# Varying a nanobody against a MIP18 family-like domain

How can a nanobody's loops satisfy exposed backbone, charged side chains and nonpolar patches all at once? Polar groups need new partners when they give up water, while nonpolar surfaces need a close fit. That was the problem posed by our target, a MIP18 family-like domain-containing protein.

Target sequence: MNNNDTVLDALSEVVDPEMGISVTELGLIYGVERKQGHVEVTMTLTSPGCPVAPEIMAAVHRAALSVEDVESVHVNLTFSPVWNPRIHATEDAQMELGVF

Starting nanobody: EVQLVESGGGVVQPGGSLRLSCAASGFTISTNVMYWYRQAAGIERELIASITIRGKTYYVKSVKGRFTISRDNSENTMYLQMNSLRAEDTGLYYCAKIQPVYSDDPYRVSYLPFYWGQGTLVTVSS

This is the structural model for those sequences.
Amino acid sequence: MNNNDTVLDALSEVVDPEMGISVTELGLIYGVERKQGHVEVTMTLTSPGCPVAPEIMAAVHRAALSVEDVESVHVNLTFSPVWNPRIHATEDAQMELGVF
Amino acid sequence: EVQLVESGGGVVQPGGSLRLSCAASGFTISTNVMYWYRQAAGIERELIASITIRGKTYYVKSVKGRFTISRDNSENTMYLQMNSLRAEDTGLYYCAKIQPVYSDDPYRVSYLPFYWGQGTLVTVSS
């Protein structure tokens, strides 16, 4: 297990309030890098116009910061590539979303 | 420093197989979404396959069933096994990831560049 796995576990508890599905199940987390006490999270949203973007990003930040020995967090939002549930979401999330 | 190095390309006859490697340094493959792209002469790079942090794989229709992504987290290396190769698979193959950007604003919105390798050439010829 690497140090990034504990951050990912914490992020799995963050739920997109519009979808009701975990951000990790949706595949909104594109990457996590942890160097000593700093965590960099790269993430996206289900659409660029998501009205709850600040809420989700703040929840991701808090969840990552809650991990033992994490002292700082930076959350990068990107839409390159555009989120595609067929590419990024787990099979369970795809079933909940009705994606074929 | 983030680096991606592709290898394993070569010349192969139609129906043959190749295994490409993407050796990564400066970041952890298992906690980043990783992509394979290819570029034929005169066209833009196209996505062909990806693997998510949770290990879910995706393939475009033209390669599904013939290509398989895998990764070896202990070697920090991703692979693309390519079977039943066709002439239209000829091209330069790249692995890619999104480059994270440090900022002291945790809510900054940005369009992030991809990190790309230098590519490995696959030629399928009769």
């Amino acid at each position: 297990m690497n140090n990034n796995d504990t951050v990912l576990d914490a992020l799995s508890e963050v739920v997109d309030p519009e979808m009701g599905i975990s951000v990790t199940e949706l595949g909104l987390i594109y990457g996590v890098e942890r160097k000593q006490g700093h965590v960099e999270v790269t993430m996206t949203l289900t659409s660029p116009g998501c009205p709850v973007a600040p809420e989700i990003m703040a929840a991701v930040h808090r969840a990552a910061l809650s991990v033992e020995d994490v002292e700082s967090v930076h959350v990068n939002l990107t839409f390159s590539p555009v989120w595609n549930p067929r590419i990024h979401a787990t099979e369970d999330a795809q079933m909940e979303l009705g994606v074929f | 420093e983030v680096q991606l190095v592709e290898s394993g390309g070569g010349v192969v006859q139609p129906g043959g197989s190749l295994r490409l490697s993407c050796a990564a340094s400066g970041f952890t493959i298992s906690t980043n979404v990783m992509y394979w792209y290819r570029q034929a002469a005169g066209i833009e790079r196209e996505l062909i396959a990806s693997i998510t942090i949770r290990g879910k794989t995706y393939y475009v229709k033209s390669v599904k069933g013939r290509f398989t992504i895998s990764r070896d987290n202990s070697e920090n290396t991703m692979y693309l096994q390519m079977n039943s190769l066709r002439a239209e698979d000829t091209g330069l193959y790249y692995c890619a990831k999104i480059q994270p950007v440090y900022s002291d604003d945790p809510y900054r919105v940005s369009y992030l560049p991809f990190y790309w390798g230098q590519g490995t050439l696959v030629t399928v010829s009769s």

Every structure and binding outcome here came from computational prediction, and none was measured. Numbering runs sequentially along each chain and follows no antibody scheme. Each candidate was built from, and compared with, the best design so far, which we will call the baseline.

## T31R

Introduced into CDR1, T31R left predicted affinity about the same. Threonine had packed against the target's N4, L8 and V32, hydrogen-bonding to N4 and V32. Arginine kept the backbone pairing with V32 and formed a salt bridge with target D5, while binder T28 lost its hydrogen bonds. Gains and losses plausibly cancelled, and threonine stayed.

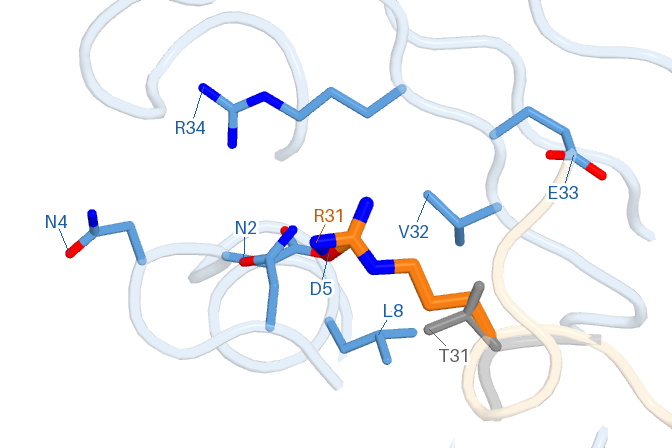
T31R near target N4, D5, L8 and V32, with the old side chain gray, the new one orange and target residues blue. Dashes in these pictures mark polar contacts in a single prediction; the text counts only contacts that most of the models share.

## I98Y

I98Y, in CDR3, rendered the binder less potent in predicted binding. Isoleucine had rested against the target's Y30 and P81. The variant could not be placed reliably, so crowding by the larger ring is only an inference.

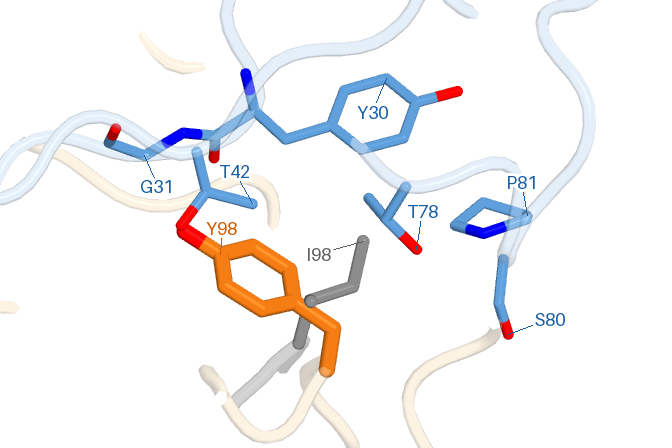
I98Y beside target Y30, T78 and P81.

## R54H and K56R

With R54H and K56R together in CDR2, modelled engagement of the target waned. R54 had only grazed target T24 and T90, whereas K56 had hydrogen-bonded to the backbone of target R86 and leaned on A89. No dependable structure emerged, and neither substitution could be singled out.

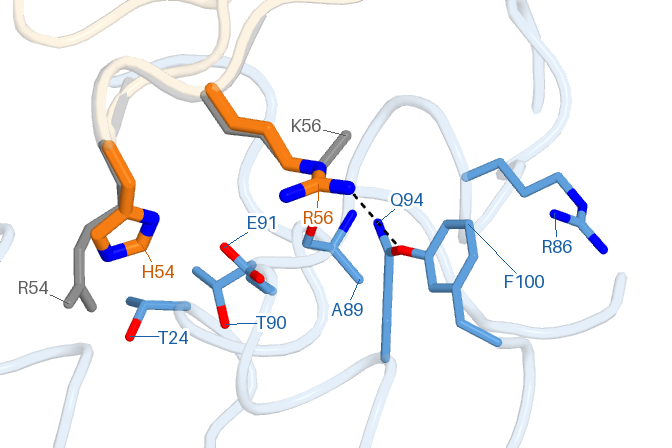
R54H and K56R near target T24, R86, A89 and T90.

## T31I and F114L

For this binder, T31I in CDR1 with F114L in CDR3 greatly hindered predicted binding. Isoleucine lacked the hydroxyl that threonine had offered near target N4 and V32, and leucine replaced a ring that had rested on target P81. Either loss might have mattered, but the new arrangement was uncertain.

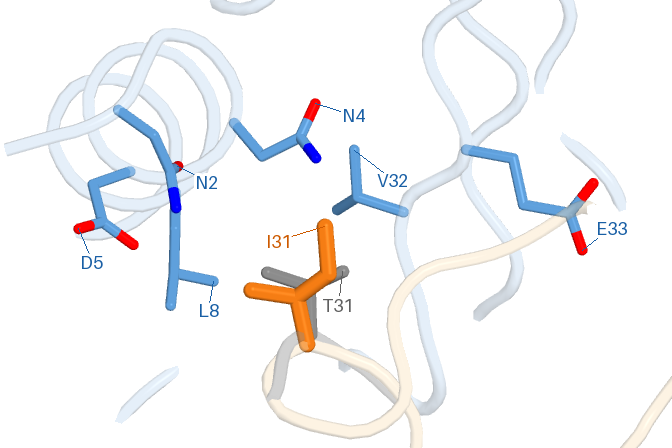
T31I among target N4, L8 and V32.

## Y58F

Y58F, in CDR2, was expected to weaken the complex. Tyrosine had packed against target I87, and phenylalanine removed only its hydroxyl. That contact did not explain the decline, and the variant gave no trustworthy pose.

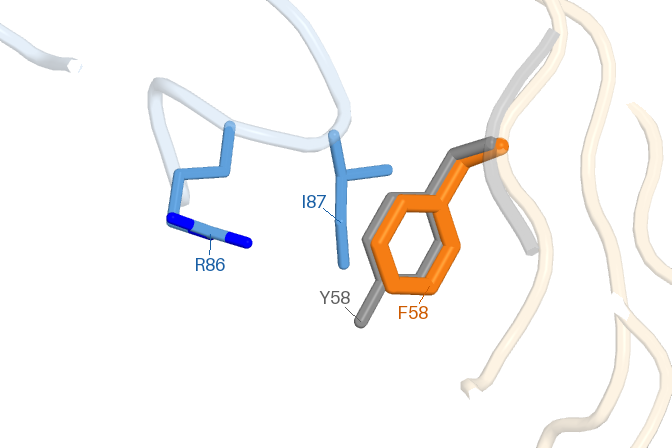
Y58F beside target R86 and I87.

## S110L

For the S110L variant, the computed strength of binding shrank. This CDR3 serine had paired backbone to backbone with target L77. Leucine could in principle do the same, so its bulk may have interfered, although the model was too uncertain to show this.

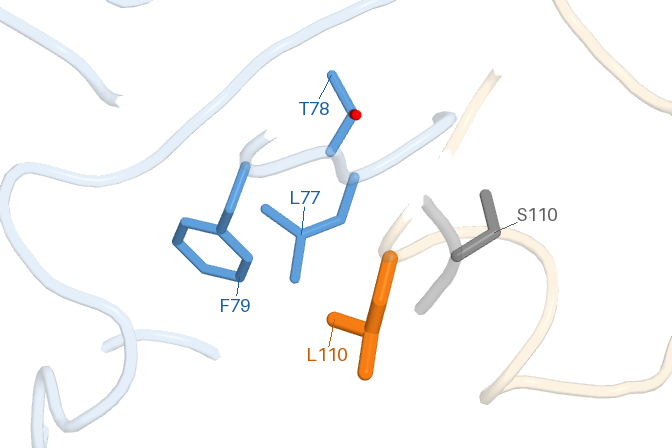
S110L near target L77, T78 and F79.

## V33Y and P106K

Introduced together, V33Y in CDR1 and P106K in CDR3 compromised predicted affinity. V33 had packed against target Y30 and paired with its backbone, while P106 had paired with the backbone of target V75. Added bulk or the loss of proline's rigidity could have disturbed these strand contacts, but no reliable pose was available to check.

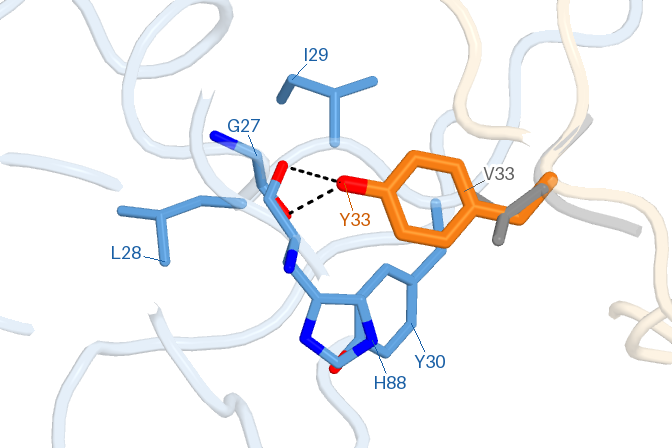
V33Y near target I29, Y30 and H88.

## Y58R

Y58R rendered the binder far less potent in predicted binding, leaving its placement unresolved. A flexible, charged side chain was probably a poor replacement for the CDR2 ring that had covered the target's nonpolar I87.

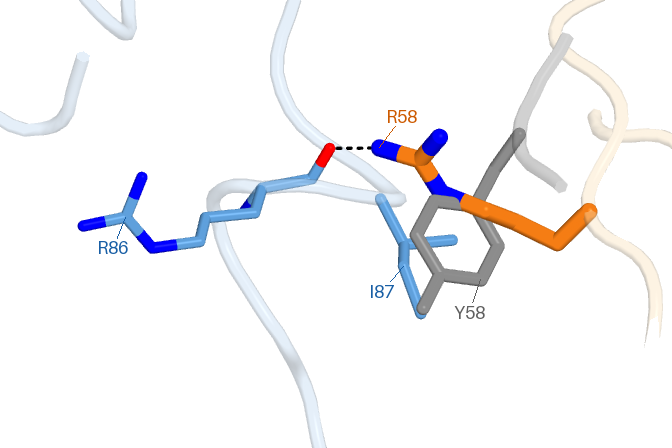
Y58R beside target R86 and I87.

## Y35I

Modelled engagement by the Y35I variant waned sharply. This CDR1 tyrosine had both packed against target P81 and hydrogen-bonded to target H88. Isoleucine, shorter and without a hydroxyl, presumably could not fill that double role, though its own contacts were uncertain.

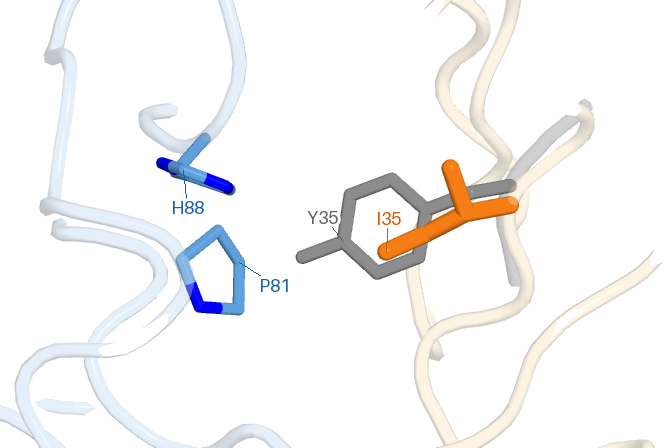
Y35I near target P81 and H88.

## Y58F and Y111F

Y58F combined with Y111F was roughly binding-neutral in the prediction. F58 kept the packing against target I87, while the CDR3 ring at 111 shifted from target F79 to S80. Recall that Y58F alone had fared worse; these contacts did not explain the difference. The starting design remained the baseline.

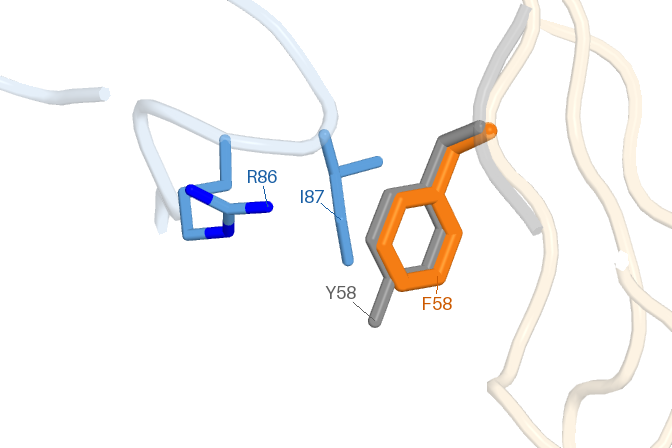
Y58F, from the paired substitution, beside target R86 and I87.

## R54L

R54L was expected to strengthen the complex greatly. Where arginine had merely brushed target T24 and T90, leucine settled against T24. A compact nonpolar side chain probably suited threonine's methyl group and spared CDR2 the cost of partly burying a charge. This candidate became the baseline.

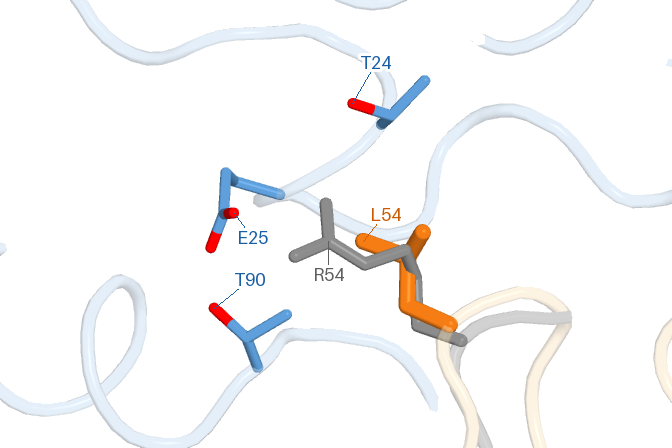
R54L among target T24, E25 and T90.

## I98V and Y111Q

With I98V and Y111Q in CDR3, the computed strength of binding grew. Valine gave up isoleucine's packing against target P81, keeping only glancing contacts, while glutamine packed against target S80, which tyrosine had scarcely reached. Binder T28 gained a hydrogen bond to target E33, and binder S110 lost one to target T78. Neither substitution could be credited alone, and both were carried forward.

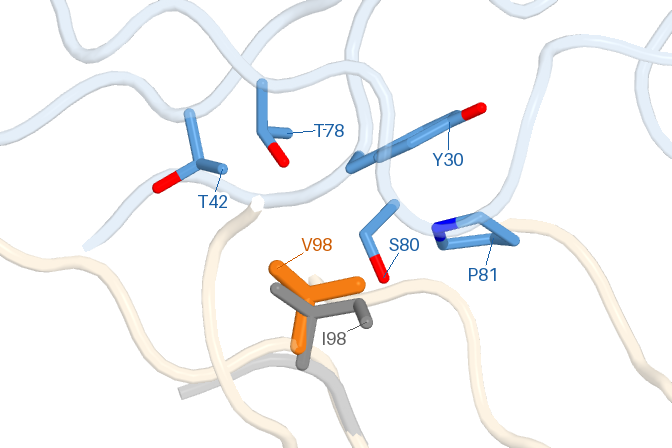
I98V near target Y30, T42, S80 and P81.

## F114L

Introduced alone, F114L compromised predicted affinity. Phenylalanine had lain against target P81, whereas leucine found no lasting contact. New CDR3 packing against target E40 and M57 did not make up the difference. Aromatic faces stack well on proline, which probably explained the preference, and F114 stayed.

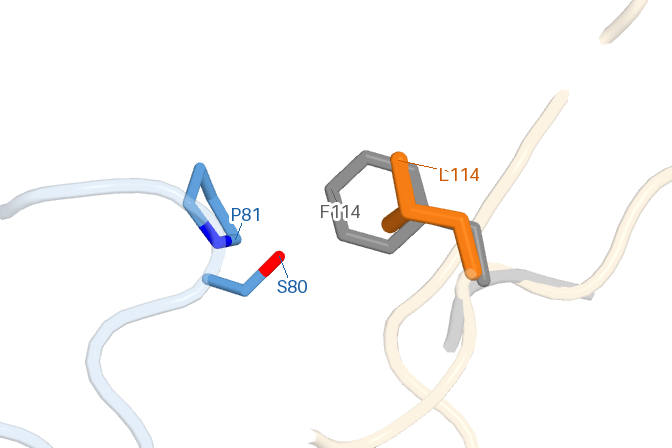
F114L beside target S80 and P81.

## T31N

T31N rendered the binder neither clearly more nor less potent in predicted binding. Asparagine lost threonine's packing against target N4, L8 and V32, and binder T28 lost its bond to target E33. Like arginine earlier, however, it preserved the backbone pairing with V32, suggesting that this mattered more. The baseline was unchanged.

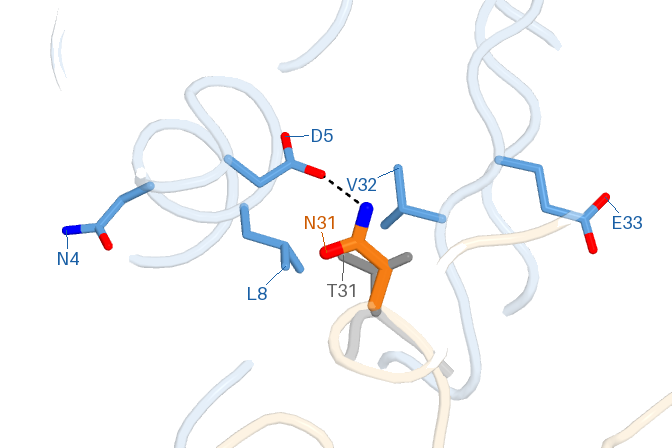
T31N among target N4, L8, V32 and E33.

## R108S

Modelled engagement by the R108S variant intensified. Arginine had made no persistent contact. Serine packed against and hydrogen-bonded to target H74, and its backbone paired with target V75 and L77. The smaller residue apparently let CDR3 lie closer along the target's strand. Elsewhere, binder L54 and V101 gained contacts while T28 and K56 lost some. This candidate became the baseline.

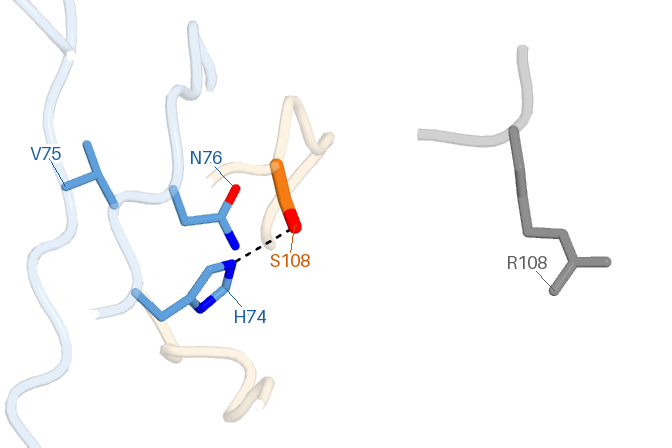
R108S near target H74, V75 and N76, with the old binder laid onto the new pose.

## Y102F

For this binder, Y102F in CDR3 was predicted to be about binding-neutral. Tyrosine had packed against target E40, and phenylalanine also reached target E33, K35 and H38. The hydroxyl seemed dispensable, but the wider contact brought no clear benefit, so tyrosine stayed.

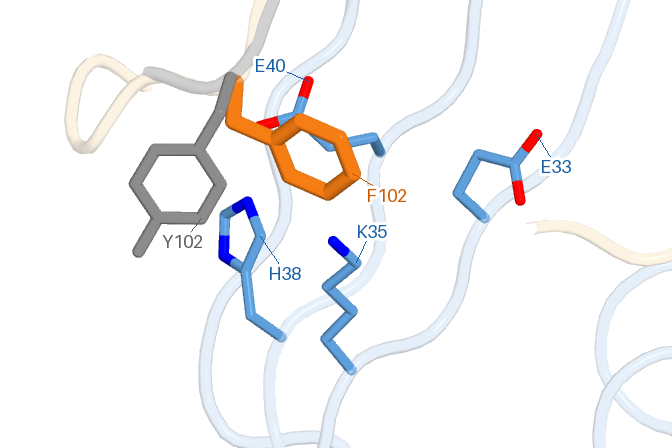
Y102F among target E33, K35, H38 and E40.

## R54L, I98V, Y111Q and R108S together

The best design overall carried these four substitutions. Its predicted binding was far better than the starting nanobody's, and its interface was modelled with confidence.

Final sequence: EVQLVESGGGVVQPGGSLRLSCAASGFTISTNVMYWYRQAAGIERELIASITILGKTYYVKSVKGRFTISRDNSENTMYLQMNSLRAEDTGLYYCAKVQPVYSDDPYSVSQLPFYWGQGTLVTVSS

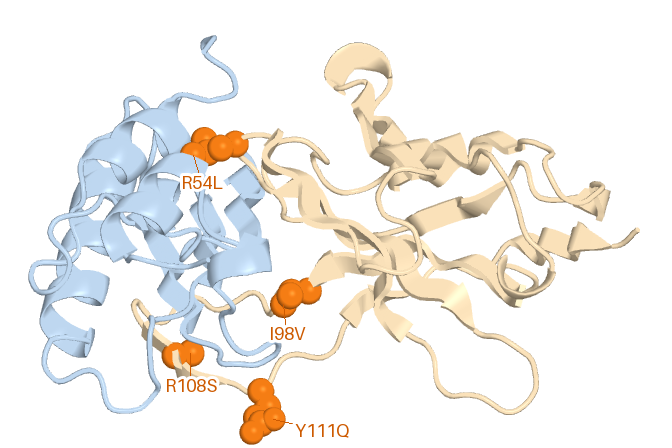
The whole final complex, with the target pale blue, the binder pale orange and side chains that differ from the start as orange spheres.

So what did this target want? The predictions favored backbone pairing along its strands: binder positions 31 and 33 with target V32 and Y30, and positions 106, 108 and 110 with target V75 and L77. Small, polar serine suited 108 and 110, while 31 tolerated several polar side chains.

Around those strands, they favored leucine at 54 against target T24, tyrosine at 35 bonding to target H88, and aromatic rings at 58, preferably tyrosine, and 114 against target I87 and P81. Valine at 98 and glutamine at 111 were favored as a pair.

The choices to avoid, by these predictions, were arginine at 54, 58 or 108, added bulk at 98 or 110, and aliphatic replacements for the rings at 35 and 114.